Engineer: The target is a bacterial DUF2799 domain-containing protein, possibly just one domain of it: MRKQKHSIVMGLSLIAFCGIAHAGDWQNSWSSEKGSAAQRCAKTFDNYQLQAVCMDNEKDGYHTMQGNFGLPISVAAKAKSRCARTFDQFQLQAVCMQNEKDGYDKMQNY

The starting binder is a nanobody: QVQLVETGGGLVQAGGSLRLSCVASGGISGVLFAGWFRQAPGKERDFVAGIFAYRGGPYYQDSVKGRFTISRDNAKNTVYLQMNSLKPEDTAVYYCKAVRPDPEEPGGIEDVWGRGTLVTVSS

Here is the predicted structure of the unmutated complex.
């Protein structure tokens, strides 16, 4: 069994920012988010080539999350909330949003 | 519970080809990453080829680029590694890896490994 620490649990004592990666928050600046993204990528991959690809995807995913994916503003806002609750990684949030856009378009054609 | 099962390993002459398959019991569409790693005797496990869900890939270790091809069939929940122009240094146990959302921890991820399949390339 390969369980890693994935919980969003604050410790009982106040611990300054040592070693705890937070979930990606597209509403923060990239400069404030990139450290946690790097920690998530390094936890996932031992190989530096894959860590670099993971980080490129995090950065690009973060910037893609700044847009509305071609959705109406209110629709995008609700979808972003769902996707950000579902996935810690910016790249998965962005995939989630593309799926929301695809589903929205499909519903428009029924 | 997701399980990954690799098949297709065996003994092959240098210059030959093999196709590895990795079947996932719980599906592989929508995972963060699916790919292949290998471990030669006395060495650490090393990356071979992989696909990310976001802006995808495929990505290859330099030593296999042009000779190996990774692909995915979502309908069969299978990831393939086509290995051509095999060399003795490709001899290793090949492992499939998937990185997916953790079903027990919202927002989290987990990595799942297969048990491996042996590839032996004779000179």
């Amino acid at each position: 069994m390969r369980k890693q620490k994935h919980s969003i649990v604050m410790g009982l004592s106040l611990i300054a920012f040592c070693g705890i990666a937070h979930a990606g928050d597209w509403q923060n600046s990239w400069s404030s988010e990139k450290g946690s993204a790097a920690q998530r990528c390094a936890k996932t991959f031992d190989n530096y080539q894959l860590q670099a690809v993971c980080m490129d995807n995090e950065k690009d995913g973060y910037h893609t999350m700044q847009g509305n994916f071609g959705l109406p503003i209110s629709v995008a806002a609700k979808a972003k909330s769902r996707c950000a609750r579902t996935f810690d990684q910016f790249q998965l949030q962005a995939v989630c949003m593309q799926n929301e856009k695809d589903g929205y378009d499909k519903m428009q054609n029924y | 519970q997701v399980q990954l099962v690799e098949t297709g390993g065996g003994l092959v002459q240098a210059g030959g080809s093999l196709r590895l398959s990795c079947v996932a019991s719980g599906g592989i569409s929508g995972v963060l990453f699916a790919g292949w790693f290998r471990q030669a005797p006395g060495k650490e496990r090393d990356f071979v080829a992989g696909i990310f869900a976001y802006r995808g890939g495929p990505y290859y270790q330099d030593s296999v680029k042009g000779r190996f091809t990774i692909s995915r069939d979502n309908a069969k929940n299978t990831v393939y590694l086509q290995m051509n122009s095999l060399k003795p240094e490709d001899t290793a146990v090949y492992y499939c890896k998937a990185v997916r959302p953790d079903p027990e921890e919202p927002g989290g991820i987990e990595d799942v490994w297969g048990r491996g399949t042996l590839v032996t390339v004779s000179s």

Where does it sit?

Analyst: On a mostly helical surface. Numbering each chain sequentially, the nanobody's aromatic residues cover a hydrophobic patch formed by target F45, L50 and V53. Its Y54 lies among target N57, D60, G61, T64 and Q91, while CDR3 reaches target T44, F87 and D88. All structures and effects here are computed, and none is measured.

Engineer: Take the starting design as the reference. What about F52W with E105R? In CDR2, F52 contacts target F45, L50, V53 and C54; in CDR3, E105 grazes target H6 and S7.

Analyst: Predicted affinity is lower. W52 loses target L50, and R105 forms a salt bridge with target D88 but nears the positive K43. Extra bulk or charge repulsion could be responsible.

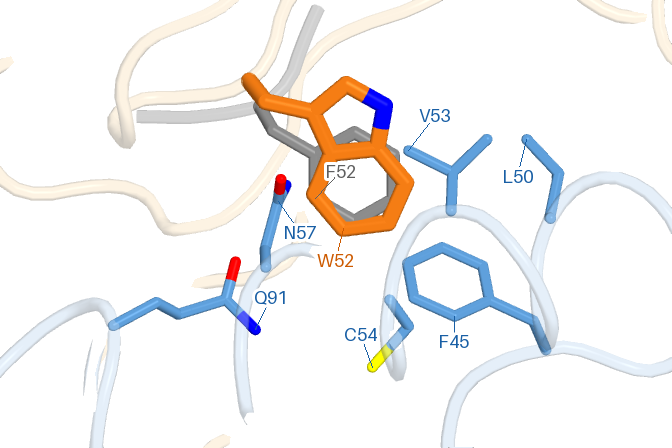
F52W by target F45, L50, V53 and C54, with the old side chain gray, the new one orange and target residues blue. These views use one predicted model apiece and draw its polar contacts as dashes; the text counts only contacts that most of the models share.

Engineer: And V31S in CDR1 with D102S in CDR3? Neither original residue has a lasting target contact.

Analyst: Predicted binding is improved, so this becomes the reference. Neither serine makes a steady contact, but binder L32 gains target Q89 and V99 gains target F45. The loops may settle differently.

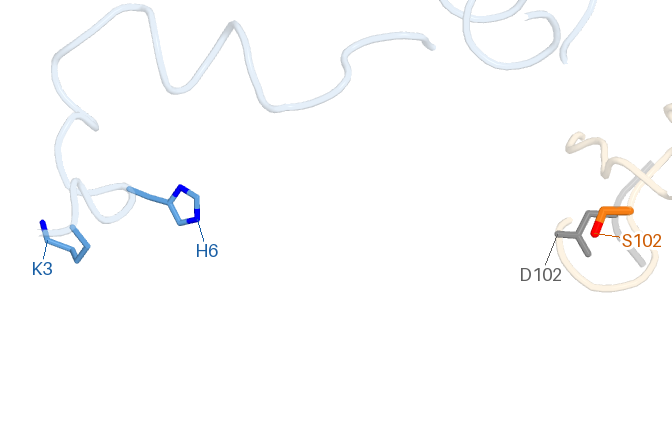
D102S with target K3 and H6.

Engineer: Next come L32Y and Y59F. L32, in CDR1, rests against target F45, Q89, Q91 and L92, and Y59, in CDR2, against V53.

Analyst: The pair is expected to hurt. F59 keeps its contact, but Y32 and binder V99 both lose target F45. Tyrosine may fit less well than leucine.

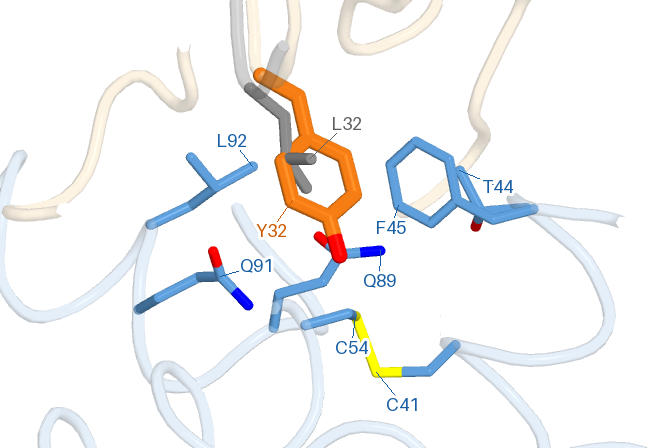
L32Y near target F45, Q89, Q91 and L92.

Engineer: What of F33W with Y54L? F33, in CDR1, covers target F45 and L50. Y54, in CDR2, lies against target N57, Q91, A94 and V95 and hydrogen-bonds to D60, G61 and T64.

Analyst: Predicted affinity is far lower, and the binder cannot be placed reliably. Leucine cannot make tyrosine's side-chain hydrogen bonds, and tryptophan may crowd the patch.

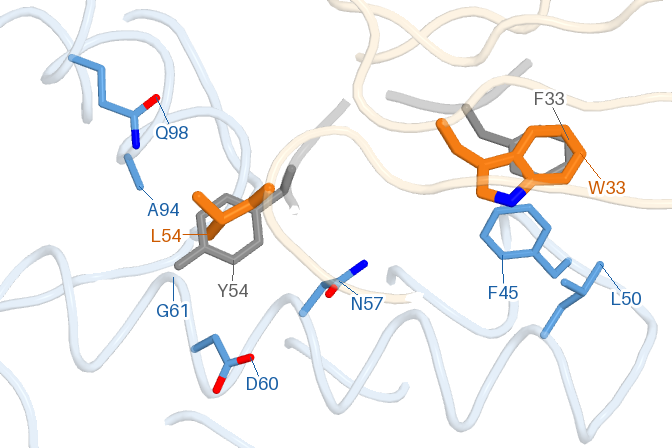
Y54L and F33W with target F45, L50, N57 and D60.

Engineer: How about F52M and V99A? F52 sits on the hydrophobic patch, and V99, in CDR3, touches target T44 and F45.

Analyst: Predicted binding is essentially unchanged, and the reference stays. M52 retains only target F45 and A99 just brushes T44, so some of this packing seems dispensable.

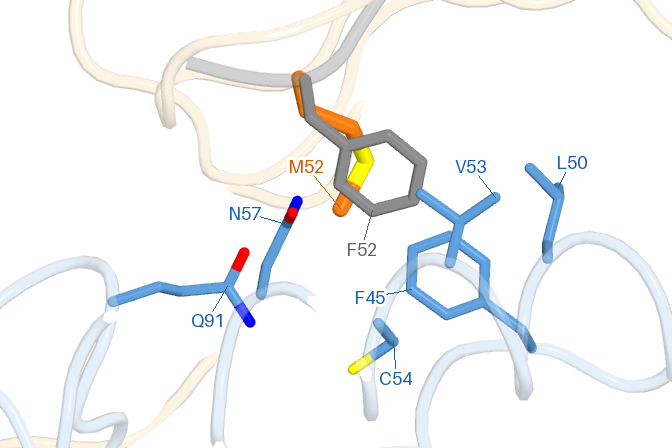
F52M beside target F45, L50, V53 and C54.

Engineer: Suppose G30N, in CDR1, joins Y54I. G30 only skims target L92, while Y54 has its hydrogen-bond network.

Analyst: That is expected to hurt badly. N30 still skims L92, but I54 touches only target Q91. A short, nonpolar side chain probably cannot span the tyrosine's site.

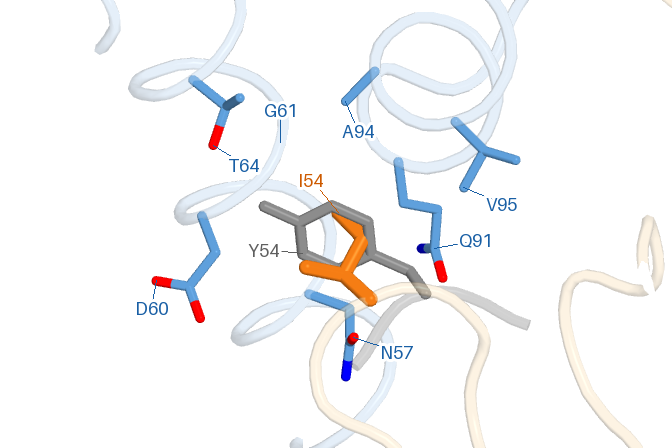
Y54I among target N57, D60, T64 and Q91.

Engineer: And Y54F with K97P? Y54 bonds to target D60, G61 and T64, and K97, in CDR3, to the backbone of T44.

Analyst: Predicted binding is reduced. F54 keeps the packing without the hydrogen bonds, and P97 has no stable contact. The drop is smaller than in the leucine and isoleucine candidates, suggesting the ring itself matters, though the accompanying mutations differ.

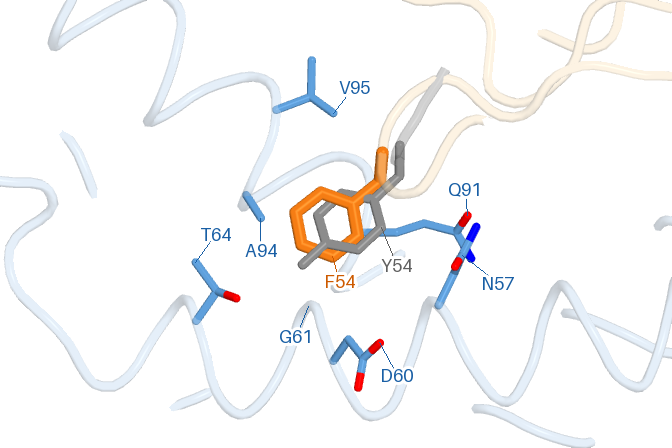
Y54F among target D60, G61, T64 and V95.

Engineer: What do F33D and Y54Q do to the contacts with target F45 and L50 and the network around D60?

Analyst: Predicted affinity is much lower, with no dependable placement of the binder. Aspartate would put charge against a hydrophobic surface, and glutamine lacks a ring's broad face.

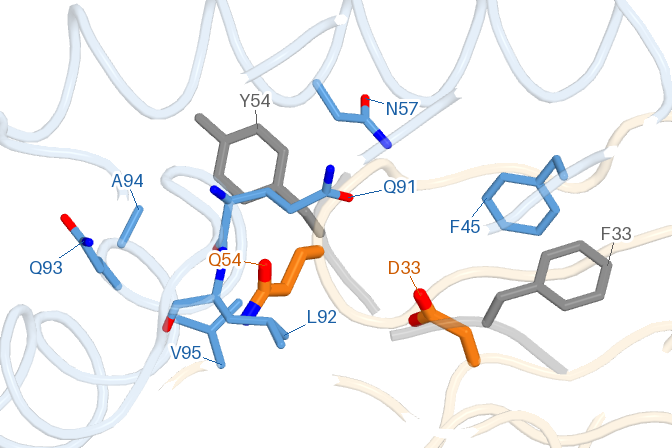
Y54Q and F33D, laid onto the earlier design's pose, with target F45, N57 and Q91.

Engineer: Consider R55N with G108N. R55, in CDR2, forms a salt bridge with target D60; G108, in CDR3, grazes D88.

Analyst: These are expected to hurt. N55 hydrogen-bonds to target N57 instead, and N108 remains marginal. A neutral amide probably makes up poorly for the lost charge pair.

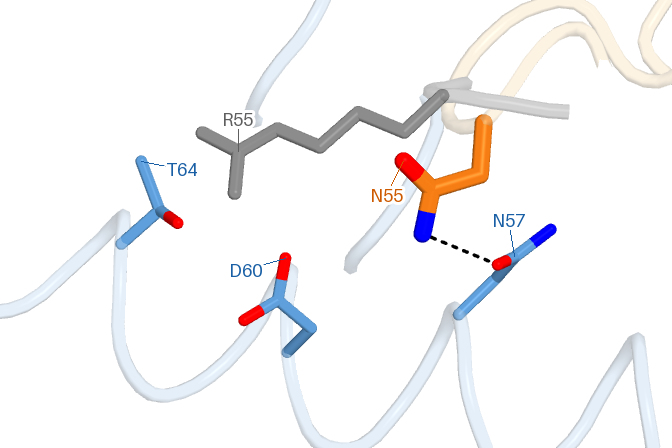
R55N near target N57, D60 and T64.

Engineer: And L32I with F52M, whose original residues flank target F45?

Analyst: Predicted binding is greatly reduced. I32 keeps only target Q91, M52 loses L50, and binder Y54 loses two hydrogen bonds. Since F52M was tolerated alongside V99A, suspicion falls on isoleucine's branching near the backbone.

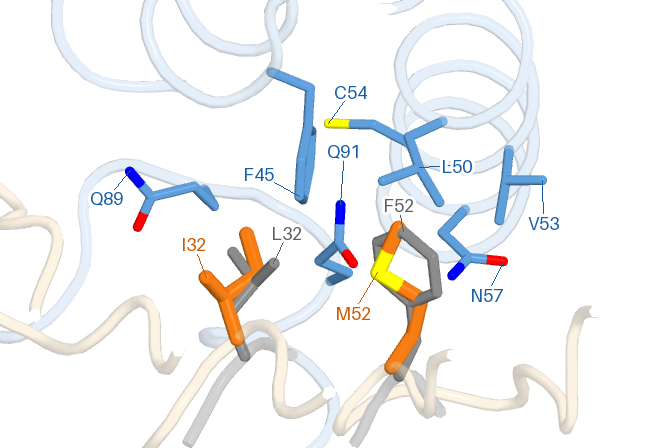
F52M and L32I with target F45, V53, Q89 and Q91.

Engineer: What about V99T and G108N? V99 meets target T44 and F45, and G108 lies at the edge of D88.

Analyst: Predicted affinity is about level, so neither is kept. T99 hardly reaches target T44, N108 has no regular contact, and binder K97 and G107 lose their hydrogen bonds. This tolerance points to R55N as the earlier liability.

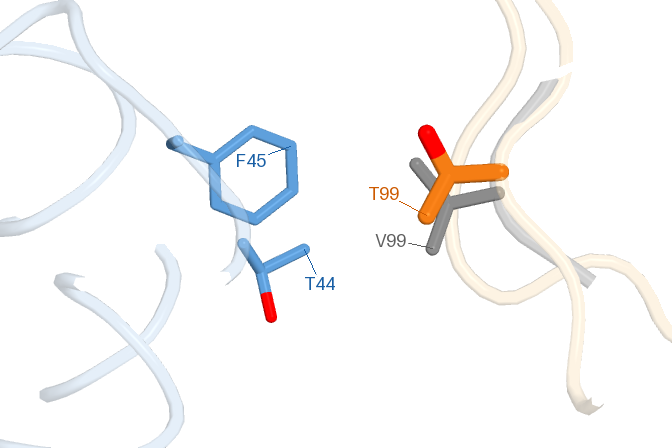
V99T beside target T44 and F45.

Engineer: Now F33V with D111R. F33 covers target F45 and L50, and D111, in CDR3, brushes T44.

Analyst: Predicted affinity is far lower. R111 adds hydrogen bonds to the backbone of target K43 and T44, but V33 and binder F37 both lose target L50. Uncovering that leucine may cost more than the new bonds repay.

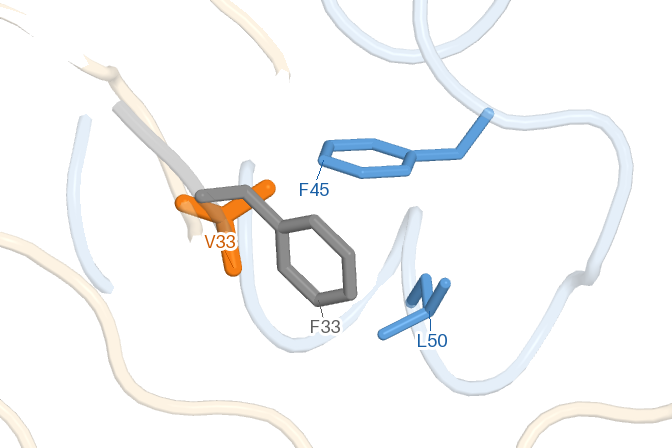
F33V with target F45 and L50.

Engineer: How does L32Y combine with F52M? L32 reaches from target F45 to L92, and F52 from F45 to C54.

Analyst: The combination is expected to hurt severely. Y32 gains target T44 and a hydrogen bond to Q91 but loses F45, while M52 loses L50 and C54. Disturbing both neighbors may loosen the fit.

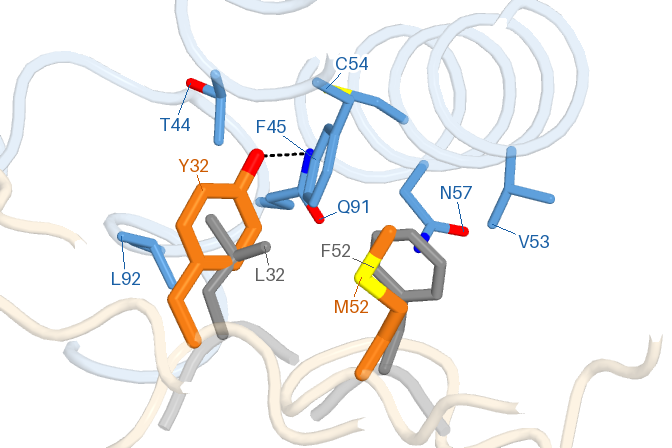
L32Y and F52M near target T44, F45, V53 and Q91.

Engineer: And S29D with D111A? S29, in CDR1, has no persistent contact, and D111 skims target T44.

Analyst: Predicted binding is about the same, leaving the reference in place. Neither new residue engages the target, consistent with peripheral positions.

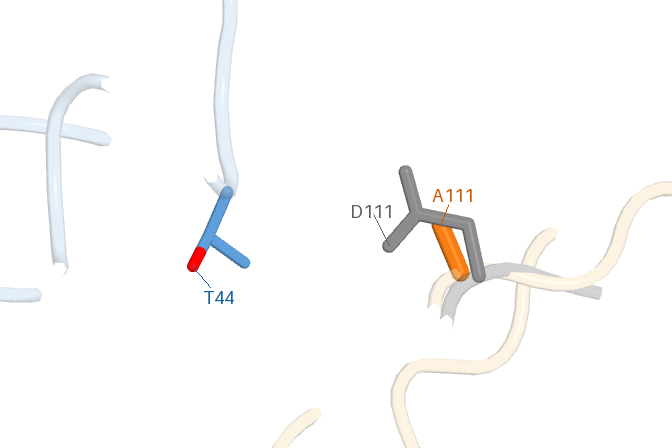
D111A with target T44.

Engineer: What about R100V and I109V in CDR3? R100 has no steady partner, and I109 leans on target T44 and Q89.

Analyst: Predicted affinity is higher, and both enter the reference. V100 has no steady partner either, V109 only grazes target T44, Q89 and L92, and binder L32 loses target F45 and Q89. The contacts do not explain the gain.

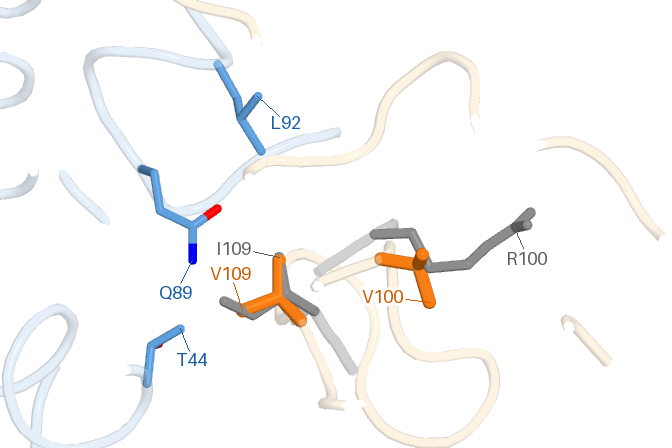
I109V and R100V with target T44, Q89 and L92.

Engineer: Take F33K with G108R, replacing the ring on target F45 and L50 and the glycine near D88.

Analyst: Predicted binding is sharply reduced, and no reliable complex emerges. Burying lysine's charge is a plausible cause. Every candidate that has altered F33 fares much worse, though always with a second mutation.

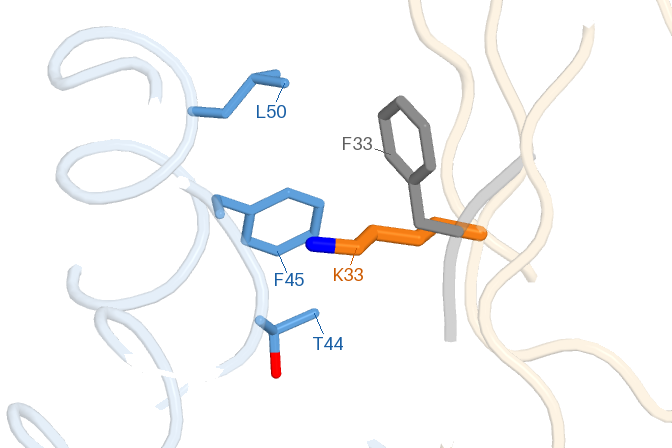
F33K, laid onto the earlier design's pose, with target T44, F45 and L50.

Engineer: And L32V with K97L? L32 now contacts target Q91 and L92, and K97 bonds to the T44 backbone.

Analyst: Predicted affinity is much lower. V32 keeps only target L92, and L97 has no lasting contact. Valine probably lacks the reach, and leucine cannot replace lysine's hydrogen bond.

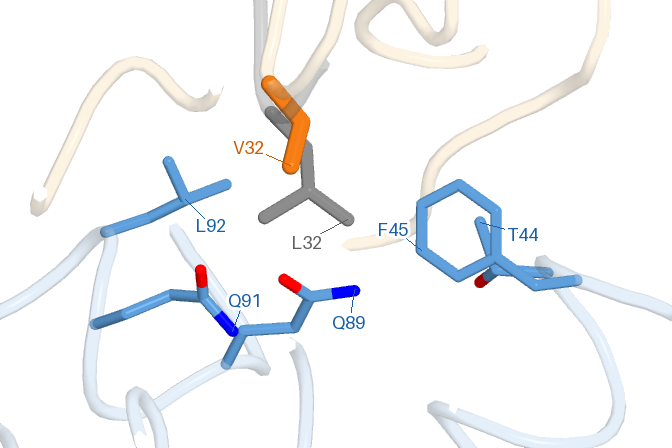
L32V near target F45, Q91 and L92.

Engineer: What of P58T with D111A? P58, in CDR2, has no regular target contact, and D111 grazes target T44.

Analyst: They are expected to help, and both join the reference. Neither holds the target directly, but binder L32 regains target F45 and Q89. D111A made little difference alongside S29D, so replacing proline may let CDR2 settle better, though the background has also changed.

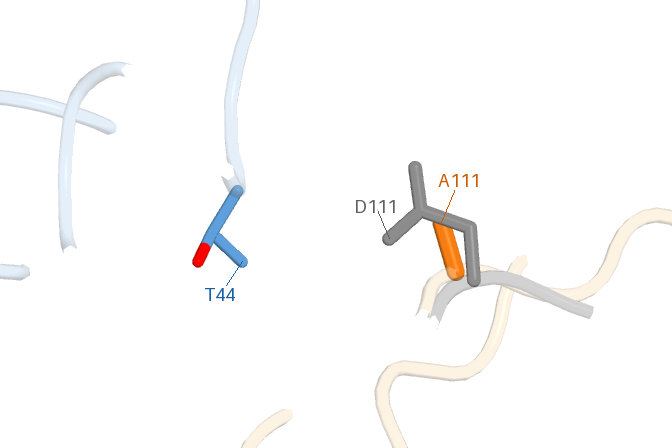
D111A beside target T44.

Engineer: And R55A with Y59F? R55 pairs with target D60 and hydrogen-bonds to T64, while Y59 rests on V53.

Analyst: Predicted binding is reduced. F59 keeps its contact, but A55 has no stable partner, and binder Y54 loses a hydrogen bond to target D60. As with R55N, losing the salt bridge is a likely cause.

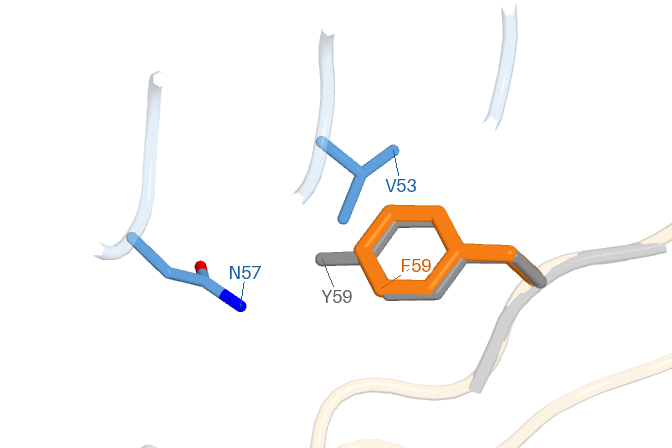
Y59F near target V53 and N57.

Engineer: Which design comes out best?

Analyst: The one carrying V31S, P58T, R100V, D102S, I109V and D111A. Its predicted affinity is far higher than the start's, and its modelled interface is confident: QVQLVETGGGLVQAGGSLRLSCVASGGISGSLFAGWFRQAPGKERDFVAGIFAYRGGTYYQDSVKGRFTISRDNAKNTVYLQMNSLKPEDTAVYYCKAVVPSPEEPGGVEAVWGRGTLVTVSS

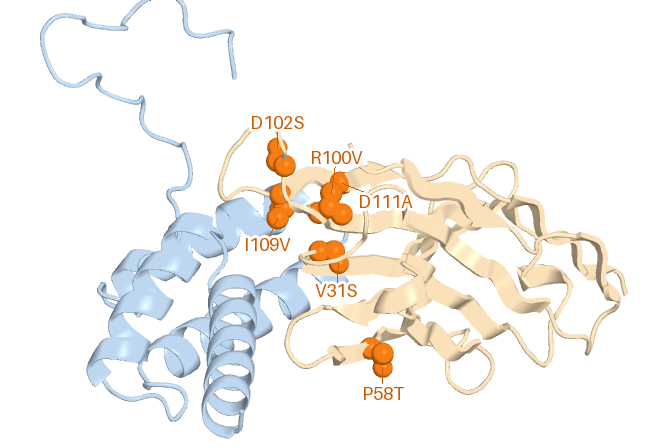
The final complex, with the target pale blue, the binder pale orange and side chains that differ from the start as orange spheres.

Engineer: So what does this target want from a binder?

Analyst: The predictions favor hydrophobic cover over target F45, L50 and V53, supplied by binder F33 and F52, framework F37 and F47, and Y59. Binder position 32 suits leucine, which spans target F45, Q89, Q91 and L92. Position 54 suits tyrosine, with a ring for packing and a hydroxyl for hydrogen bonding, and position 55 suits arginine opposite target D60. Binder K97 bonding to target T44 and E105 pairing with K43 also appear worth keeping.

They disfavor charge or a change of size at binder position 33, tyrosine or beta-branched residues at 32, nonaromatic residues at 54, and loss of the charge at 55. Position 99 is more forgiving. The predicted gains come from loop positions with little or no target contact, with the central side chains left intact. Because mutations come in pairs, these preferences remain inferences.